Antibody Fv variants against a DUF4224 domain-containing protein from Dyella sp.

Target sequence: MIHDALITADELAQVTGYDQDAALKRALTQAGIRWFPGKNGRPWTTISLINAAGGLKVLAQNDDGLYQGNIL

Starting Fv, numbered sequentially along each chain: VH: QVQLQQPGAELVKPGASVKMSCKASGYTISKYGMTWVKQRPGQGLEWIGDIPLEYDVLNYNEKFKSKATLTVDTSSSTAYMQLRSLTSEDSAVYYCARLDTGEKGSGYVMDYWGQGTSVTVSS VL: DIVLTQSPVSLAVSLGQRATISCRASESVVNVFLKRLYWYQQKPGQAPKLLIYRVSTLESGIPARFSGSGSRTDFTLTIHPVEADDVATYYCQQGFVLPVTFGGGTKLEIK

The predicted pose of the binder on its target:
């Protein structure tokens, strides 16, 4: 509960390289990551939801691999 | 010009409630959010909770979940915090601060602050 | 909860010299998604004012003599050169996990 800070669409875009919201939503969906739309349709998620789907490797194809998907 | 206007002072009795306002101007409140912070005299800063309005989420510090209620009226561009069951421990300055969730390049930034409402609980 | 420990609690610096303020987090406040470490200035009788966000990004309108650095758990605010207008208390803040927490503050004075 108290550790599940939301990740903003801009933070997700920085990590994934998908700088348009539509592409970001598709990438999250294809990776099996549950996400939610904000009032203006901008997607957001949490570290817990990313971990539940198998972690960052599933989402970020061009990542340098620093994140291992095990975040408490 | 971004401004957050808060009443300067509230004098209240123990056991009562107070509802204080934070009127936003110079921007569209629904594209941002609002944060509330407590500062007792001579003490540091303590986060009460926030409402990232763009994401339609309401977050409380567990310490304040039974004490504070945060709301926003977007039609009047005003955020509110209600404190209940007041005691002397609630005497403090309470700040509102704009929560920027997108424009500062990475989100979640308290970039503009009101001048605070001084709440004094006296018996 | 993530505890932020600032040091020193207070310092006195001559005009024109360098002030260095440390913030140590009890857990990492940086990962691939989040850089949620901030610095604020609070002058007596005033609200806090944002100086730095994302560890090292200077807020618009803040002089370049303020800088932030650090990684994972160890962060630094540097003021160089110190000016009389810098008399204030400085706070670090993390937003990496809830609840959001602040450091205990560092009071800067001119000697």
């Amino acid at each position: 509960m108290i550790h599940d800070a939301l990740i903003t669409a801009d933070e997700l875009a920085q990590v994934t390289g998908y700088d348009q919201d539509a592409a970001l939503k598709r990438a999250l969906t294809q990776a099996g990551i549950r996400w939610f739309p904000g009032k203006n349709g901008r997607p957001w998620t949490t570290i817990s939801l990313i971990n539940a789907a198998g972690g960052l490797k599933v989402l970020a194809q061009n990542d340098d691999g620093l994140y291992q998907g095990n975040i408490l | 010009q971004v401004q957050l206007q808060q009443p300067g002072a509230e004098l209240v009795k123990p056991g009562a409630s107070v509802k204080m306002s934070c009127k936003a101007s110079g921007y569209t409140i629904s594209k941002y959010g609002m944060t509330w912070v407590k500062q007792r005299p001579g003490q540091g800063l303590e986060w009460i909770g926030d409402i990232p309005l763009e994401y339609d989420v309401l977050n409380y510090n567990e310490k304040f979940k039974s004490k504070a209620t945060l709301t926003v009226d977007t039609s009047s561009s005003t955020a509110y915090m209600q404190l209940r069951s007041l005691t002397s421990e609630d005497s403090a300055v309470y700040y509102c601060a704009r929560l920027d969730t997108g424009e500062k390049g990475s989100g979640y930034v308290m970039d503009y602050w009101g001048q605070g409402t001084s709440v004094t609980v006296s018996s | 909860d993530i505890v932020l420990t600032q040091s020193p609690v207070s310092l006195a610096v001559s005009l024109g010299q360098r002030a260095t303020i440390s913030c140590r987090a009890s857990e990492s406040v940086v990962n691939v998604f989040l850089k949620r470490l901030y610095w604020y200035q609070q002058k007596p009788g005033q609200a806090p004012k944002l100086l730095i966000y994302r560890v090292s990004t200077l807020e618009s309108g803040i002089p370049a003599r303020f800088s932030g650095s650090g990684s994972r758990t160890d962060f630094t605010l540097t003021i160089h050169p110190v000016e009389a207008d810098d008399v204030a208390t400085y706070y670090c803040q993390q937003g990496f996990v809830l609840p959001v927490t602040f450091g205990g503050g560092t009071k800067l004075e001119i000697k």

Every structure and outcome here reflects a computed view of the interface rather than a laboratory measurement.

1. Problem: Is predicted binding stronger or weaker with heavy-chain E103K and G105S? Solution: Stronger. In CDR-H3, Glu103 has no steady contact, whereas Lys103 grazes target Asp10, plausibly a better charge match. Position 105 trades a faint contact with target Asp10 for one with Gln14. Both substitutions enter the parent sequence, the best design so far.

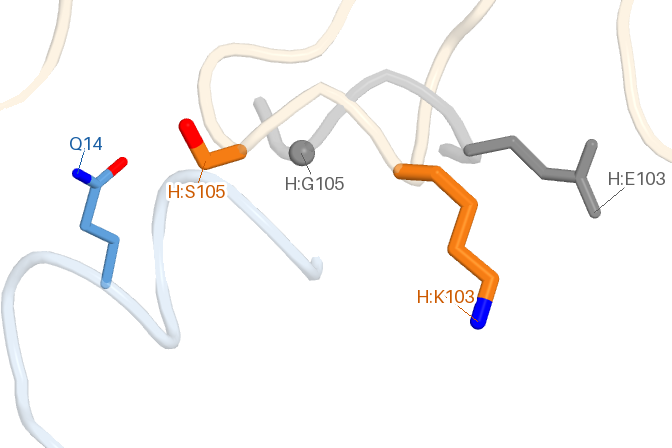
Heavy-chain G105S and E103K are shown with target Gln14, with old side chains gray, new ones orange and target residues blue. Each close-up shows one of several predicted models, with close polar atoms joined by dashes; the text counts only contacts that most of the models share.

2. Problem: Do heavy-chain K104R and S105T leave predicted binding intact? Solution: Yes, and they improve it. Position 104 has no steady contact before or after, and Thr105 loses serine's light touch on target Gln14. Light-chain Val32 gains packing against target Val15, but other contacts disappear, so the cause is unclear. Both substitutions are kept.

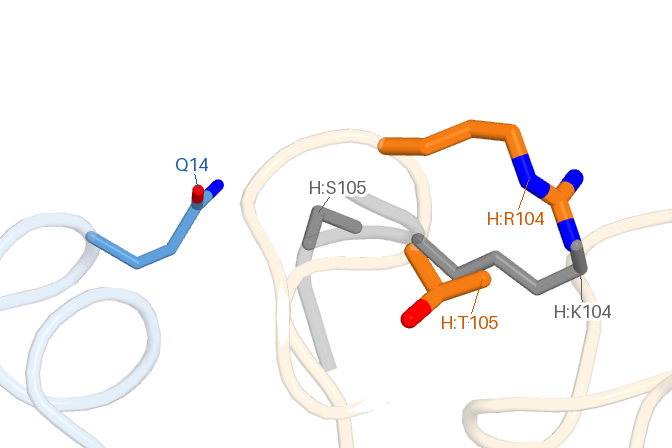
Heavy-chain S105T and K104R are shown with target Gln14.

3. Problem: Does heavy-chain Y55P, G102A and G107R with light-chain L98I improve on the parent sequence? Solution: No, it is a large predicted step backward. No reliable pose emerges. In the parent, Tyr55 of CDR-H2 packs against target Leu6, Thr8, Arg42 and Trp44 and hydrogen-bonds to the Ala9 backbone. Proline lacks its aromatic ring and hydroxyl, making it a suspect among the four changes.

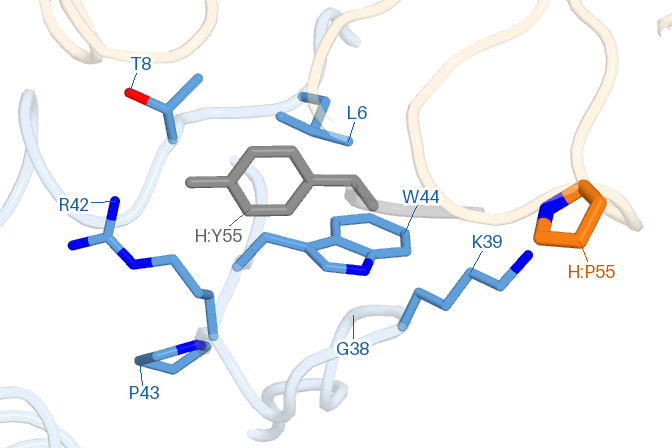
Heavy-chain Y55P is overlaid on the parent's pose near target Leu6, Thr8, Arg42 and Trp44.

4. Problem: Where does the variant with heavy-chain G102N and light-chain N31Q, F33Y and F96M stand in predicted binding? Solution: Far behind the parent sequence. Phe33 in CDR-L1 nestles among target residues including Ile7, Leu12, Val15 and Ile50, while Tyr33 only brushes Val15. Its hydroxyl may suit this greasy patch poorly. Gln31 and Met96 both gain packing against target Ile47, without rescuing the variant.

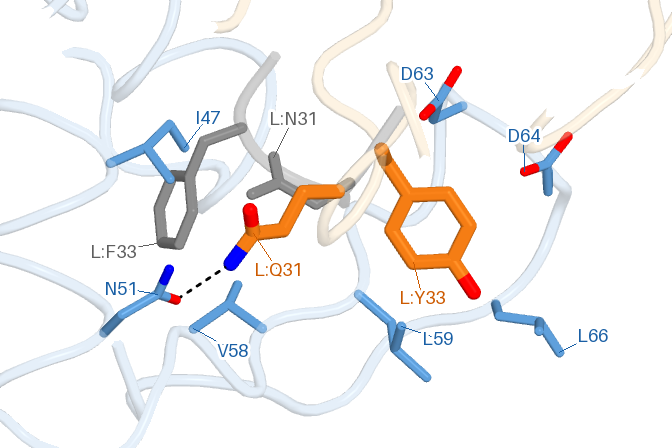
Light-chain F33Y and N31Q are shown near target Ile47, Asn51 and Val58, with the parent overlaid on the new pose.

5. Problem: Do heavy-chain G102P and light-chain L98T damage the interface? Solution: Yes, predicted binding suffers greatly. The variant has no dependable pose. In the parent, Gly102 skims target Asp10, and Leu98 of CDR-L3 meets target His3 through packing and a backbone hydrogen bond. Proline may constrain CDR-H3, while threonine offers less nonpolar surface.

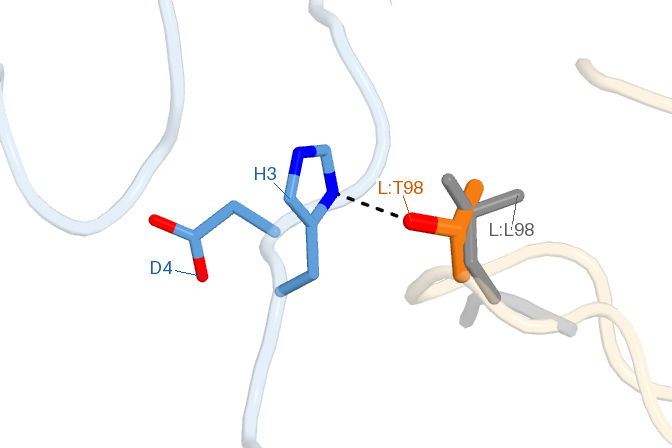
Light-chain L98T is shown with target His3 and Asp4.

6. Problem: Is heavy-chain K103D, G107P and Y108G with light-chain V55I a gain or a loss? Solution: Seemingly a large loss in predicted binding. Asp103 loses the lysine residue's backbone hydrogen bond to target Asp10 and brings a like charge to this acidic region. Gly108 gives up tyrosine's faint contacts, and position 55 stays out of contact. Pro107 gains packing against target Thr8 and Glu11, evidently not enough.

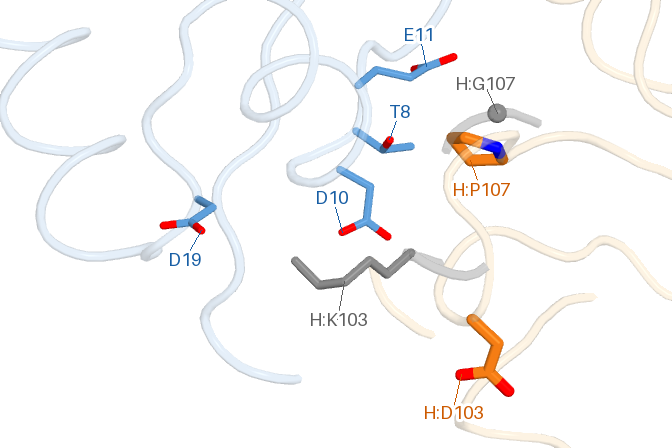
Heavy-chain G107P and K103D are shown with target Thr8, Asp10 and Glu11.

7. Problem: Do heavy-chain Y55Q and light-chain R36Y make predicted binding stronger or weaker? Solution: Much weaker. No credible pose is found. Glutamine lacks the ring that Tyr55 rests against target Leu6 and Trp44. Arg36 hydrogen-bonds to the target Leu6 backbone and forms a salt bridge with Glu11, a charge pairing tyrosine cannot supply. Either loss could be responsible.

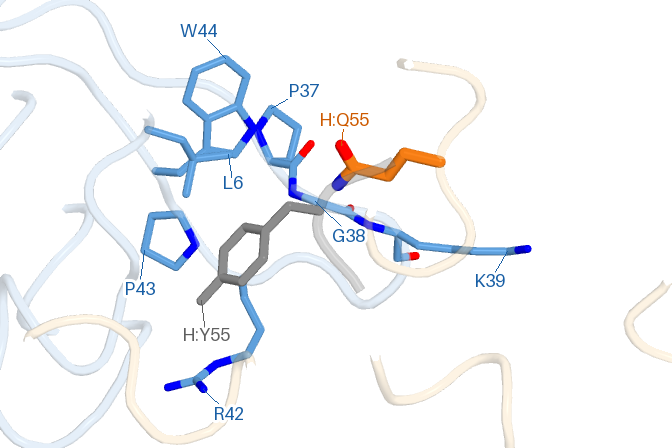
Heavy-chain Y55Q is overlaid on the parent's pose near target Leu6, Arg42 and Trp44.

8. Problem: Does predicted binding survive heavy-chain P52F, N59R, G107V and V109L? Solution: Yes, and it improves. Two CDR-H2 positions without steady contacts now engage: Phe52 packs against target Leu6, and the long Arg59 reaches His3 and hydrogen-bonds to the Ile2 and Asp4 backbones. Val107 turns a faint touch on target Glu11 into packing and a backbone hydrogen bond; position 109 remains uninvolved. The pose also shifts, so credit cannot be apportioned. All four join the parent sequence.

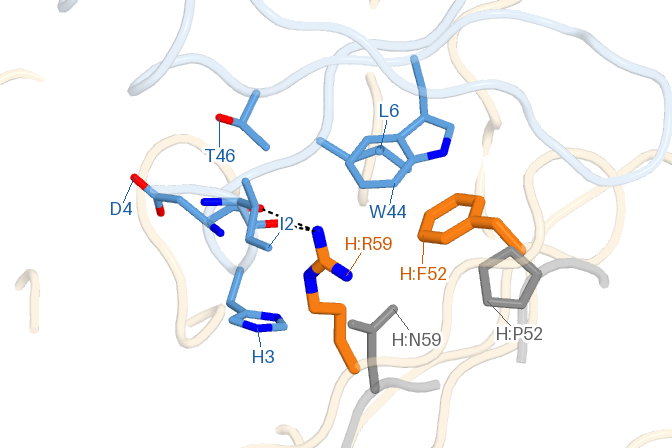
Heavy-chain N59R and P52F are shown with target Ile2, His3, Asp4 and Leu6.

9. Problem: Is heavy-chain D56P with light-chain L98T an improvement? Solution: No, predicted binding falls sharply. Position 56 only grazes target Lys39 either way, and Thr98 exchanges leucine's contacts with target Asp4 and Ala5 for a similar set spanning His3 to Ala5. Heavy-chain Glu54, however, loses its packing and salt bridge with target Arg42, perhaps because proline distorts CDR-H2.

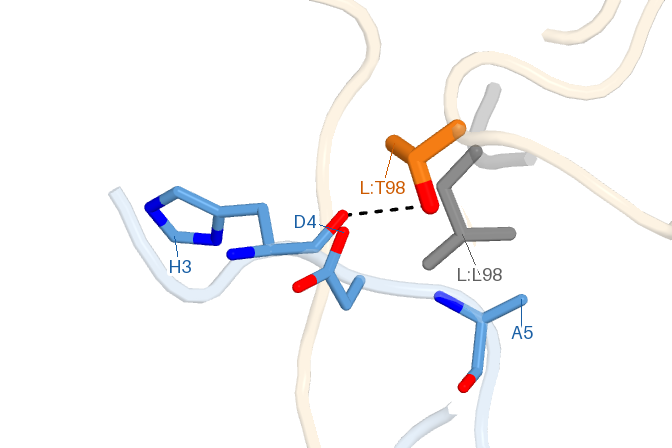
Light-chain L98T is shown with target His3, Asp4 and Ala5.

10. Problem: How does heavy-chain Y55P with light-chain F33N, F96V and L98R compare with the parent sequence? Solution: It trails far behind in predicted binding. The pose becomes uncertain. Three aromatic rings vanish together: Tyr55 from target Arg42 and Trp44, Phe33 from target Val15, Tyr67 and Ile71, and Phe96 from target Ile47. Their smaller replacements probably cannot cover those surfaces.

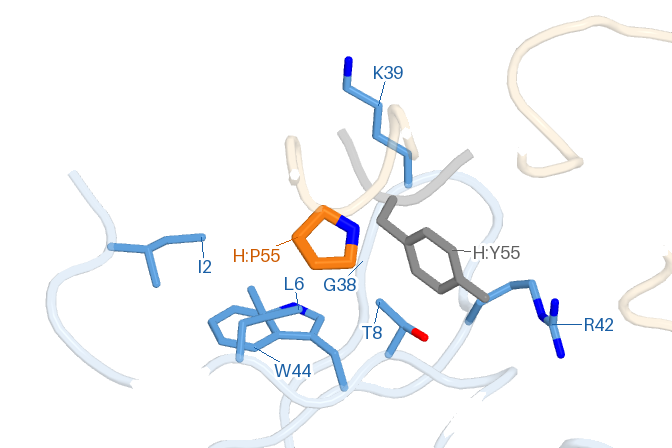
Heavy-chain Y55P is shown with target Leu6, Thr8, Arg42 and Trp44.

11. Problem: Do light-chain G95K and F96I harm the interface? Solution: Yes, binding is expected to suffer badly. No trustworthy pose results. In the parent's CDR-L3, Gly95 lies just against target Ala5 and Phe96 packs against target Ile47. Lysine may crowd the first site, or isoleucine may underfill the second.

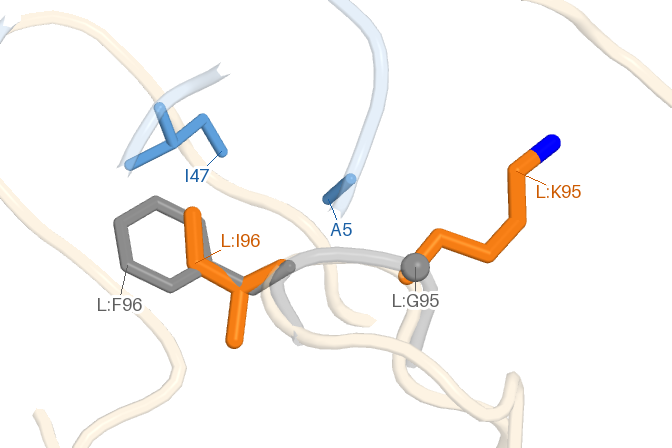
Light-chain F96I and G95K are overlaid on the parent's pose near target Ala5 and Ile47.

12. Problem: Are heavy-chain R59L and light-chain R54T a gain or a loss? Solution: Apparently a heavy loss in predicted binding. Leu59 has no hydrogen-bonding side chain and retains none of arginine's contacts with target Ile2, His3 and Asp4. Light-chain position 54 has no steady contact before or after, so position 59 is the likelier cause.

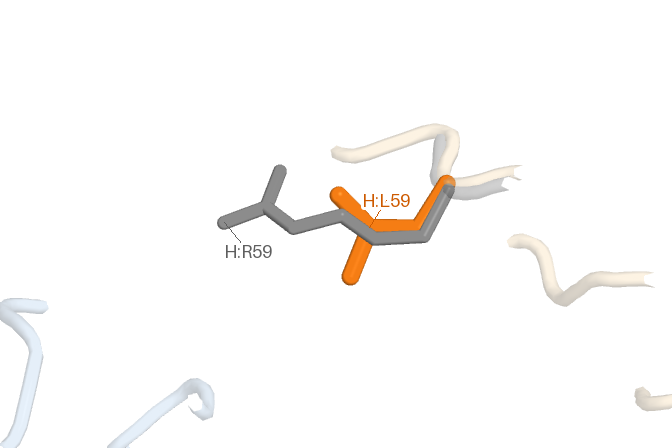
Heavy-chain R59L is shown with the parent overlaid on the new pose and no target residue near enough to draw.

13. Problem: Is predicted binding stronger or weaker with heavy-chain R59N and K103E? Solution: Far weaker. Both restore starting residues. Asn59 is polar but seemingly too short to reach target residues 2 to 4. Glu103 forfeits lysine's packing and salt bridge with target Asp10 and merely brushes Gln14, consistent with this region favoring positive charge.

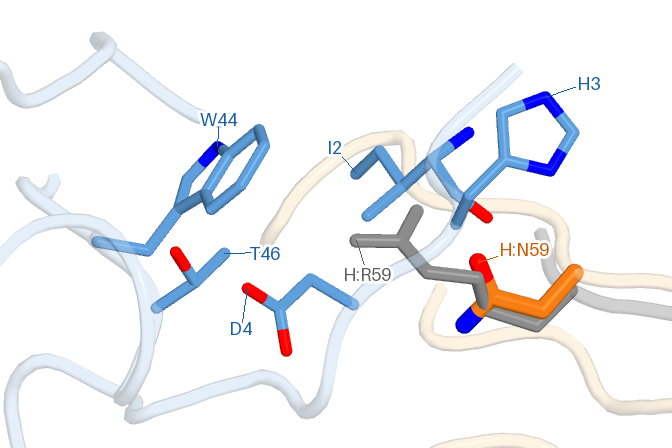
Heavy-chain R59N is shown with target Ile2, His3 and Asp4.

14. Problem: Do light-chain L34H and G95D preserve predicted binding? Solution: No, they impair it severely. The variant lacks a well-defined pose. Leu34 in CDR-L1 packs against target Ile7, Glu11 and Ile47, a largely nonpolar site that may suit histidine poorly. Aspartate, like lysine earlier, may not fit where Gly95 approaches target Ala5.

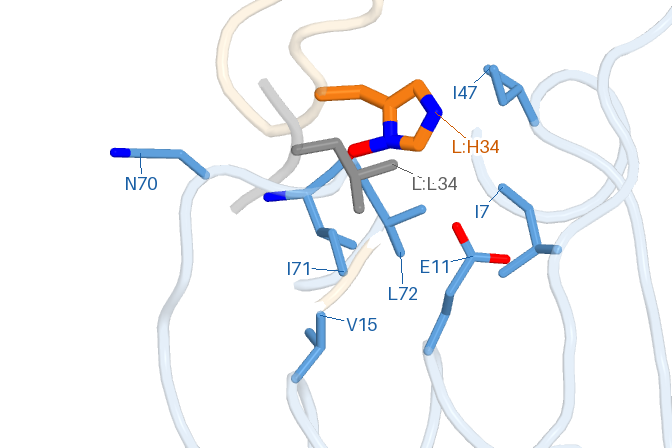
Light-chain L34H is shown with target Ile7, Glu11 and Ile47.

15. Problem: Do heavy-chain R59N and S106T improve on the parent sequence? Solution: No, they are a major predicted setback. Position 106 grazes target Glu11 as either serine or threonine, while Asn59 again loses the hold on target residues 2 to 4. With Lys103 retained and so mild a second change, the case for Arg59 grows.

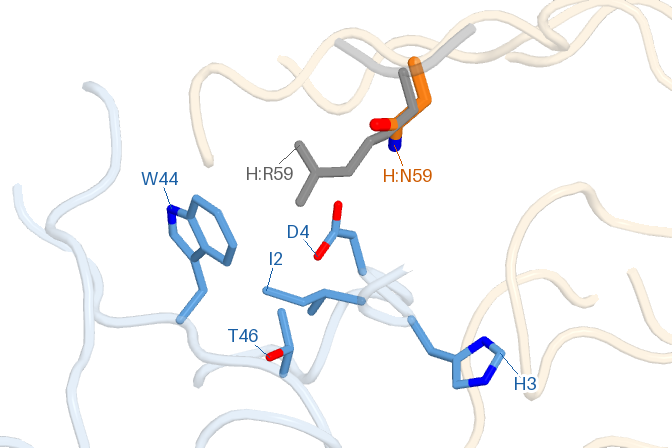
Heavy-chain R59N is shown with target Ile2, His3, Asp4 and Trp44.

16. Problem: Where does the light-chain R36M and L98Y variant stand? Solution: Far behind the parent sequence in predicted binding. No reliable pose appears. Methionine can reproduce neither Arg36's salt bridge with target Glu11 nor its hydrogen bond to the Leu6 backbone. Tyrosine also adds bulk where Leu98 meets target Asp4 and Ala5.

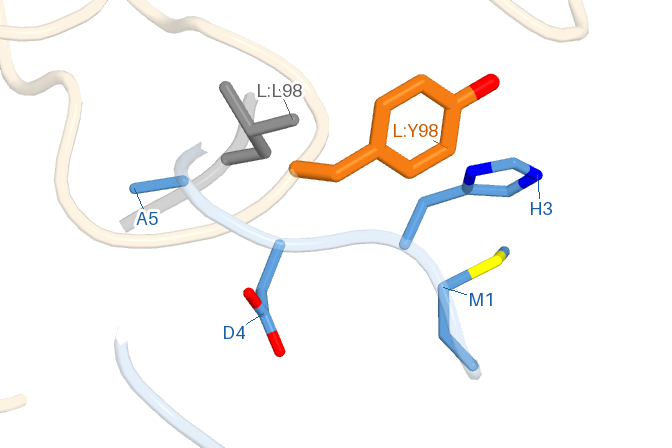
Light-chain L98Y is shown with target His3, Asp4 and Ala5.

17. Problem: Do heavy-chain T101K and light-chain L98F damage the interface? Solution: Yes, predicted binding suffers. Lys101 keeps the backbone hydrogen bond to target Thr8 but loses threonine's bond to Asp10, so positive charge alone seems insufficient here. Phe98 packs against target His3 and Asp4 but gives up the Asp4 hydrogen bond and Ala5 packing. Heavy-chain Tyr55 also loses hydrogen bonds to target Asp10 and Arg42.

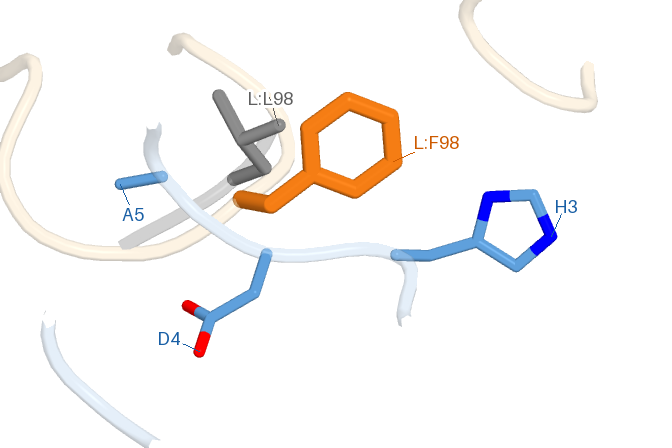
Light-chain L98F is shown with target His3, Asp4 and Ala5.

The best design is variant 8, which has a confidently modelled interface and is predicted to bind far better than the start. It carries heavy-chain P52F, N59R, E103K, K104R, G105T, G107V and V109L: VH: QVQLQQPGAELVKPGASVKMSCKASGYTISKYGMTWVKQRPGQGLEWIGDIFLEYDVLRYNEKFKSKATLTVDTSSSTAYMQLRSLTSEDSAVYYCARLDTGKRTSVYLMDYWGQGTSVTVSS VL: DIVLTQSPVSLAVSLGQRATISCRASESVVNVFLKRLYWYQQKPGQAPKLLIYRVSTLESGIPARFSGSGSRTDFTLTIHPVEADDVATYYCQQGFVLPVTFGGGTKLEIK

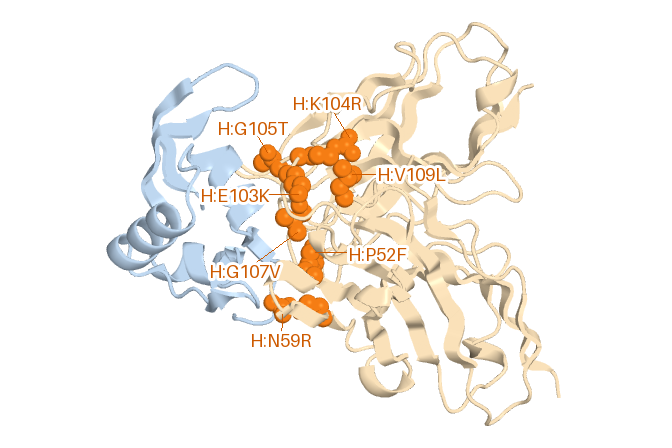
The final complex is shown with the target pale blue, the binder pale orange and side chains that differ from the start as orange spheres.

Because substitutions always come in groups, preferences at single positions are inferences. In the heavy chain, the predictions favor an aromatic, hydrogen-bonding Tyr55 against target Thr8 to Asp10 and Arg42 to Trp44, and a long hydrogen-bond donor, Arg59, reaching target residues 2 to 4. Hydrophobic Phe52 and Val57 cover target Leu6, and acidic Glu54 pairs with target Arg42. Polar Thr101 and positive Lys103 meet target Asp10, while Val107 rests on Glu11.

In the light chain, they favor positive Arg36 opposite target Glu11, nonpolar Phe33, Leu34 and Phe96 over target Ile7, Val15, Ile47 and Ile71, and Leu98 beside target Asp4 and Ala5. They argue against acids at heavy-chain 103, shorter side chains at heavy-chain 59, proline at heavy-chain 55 or 56, polar replacements at light-chain 33 or 34, and replacing heavy-chain Gly102 or light-chain Gly95.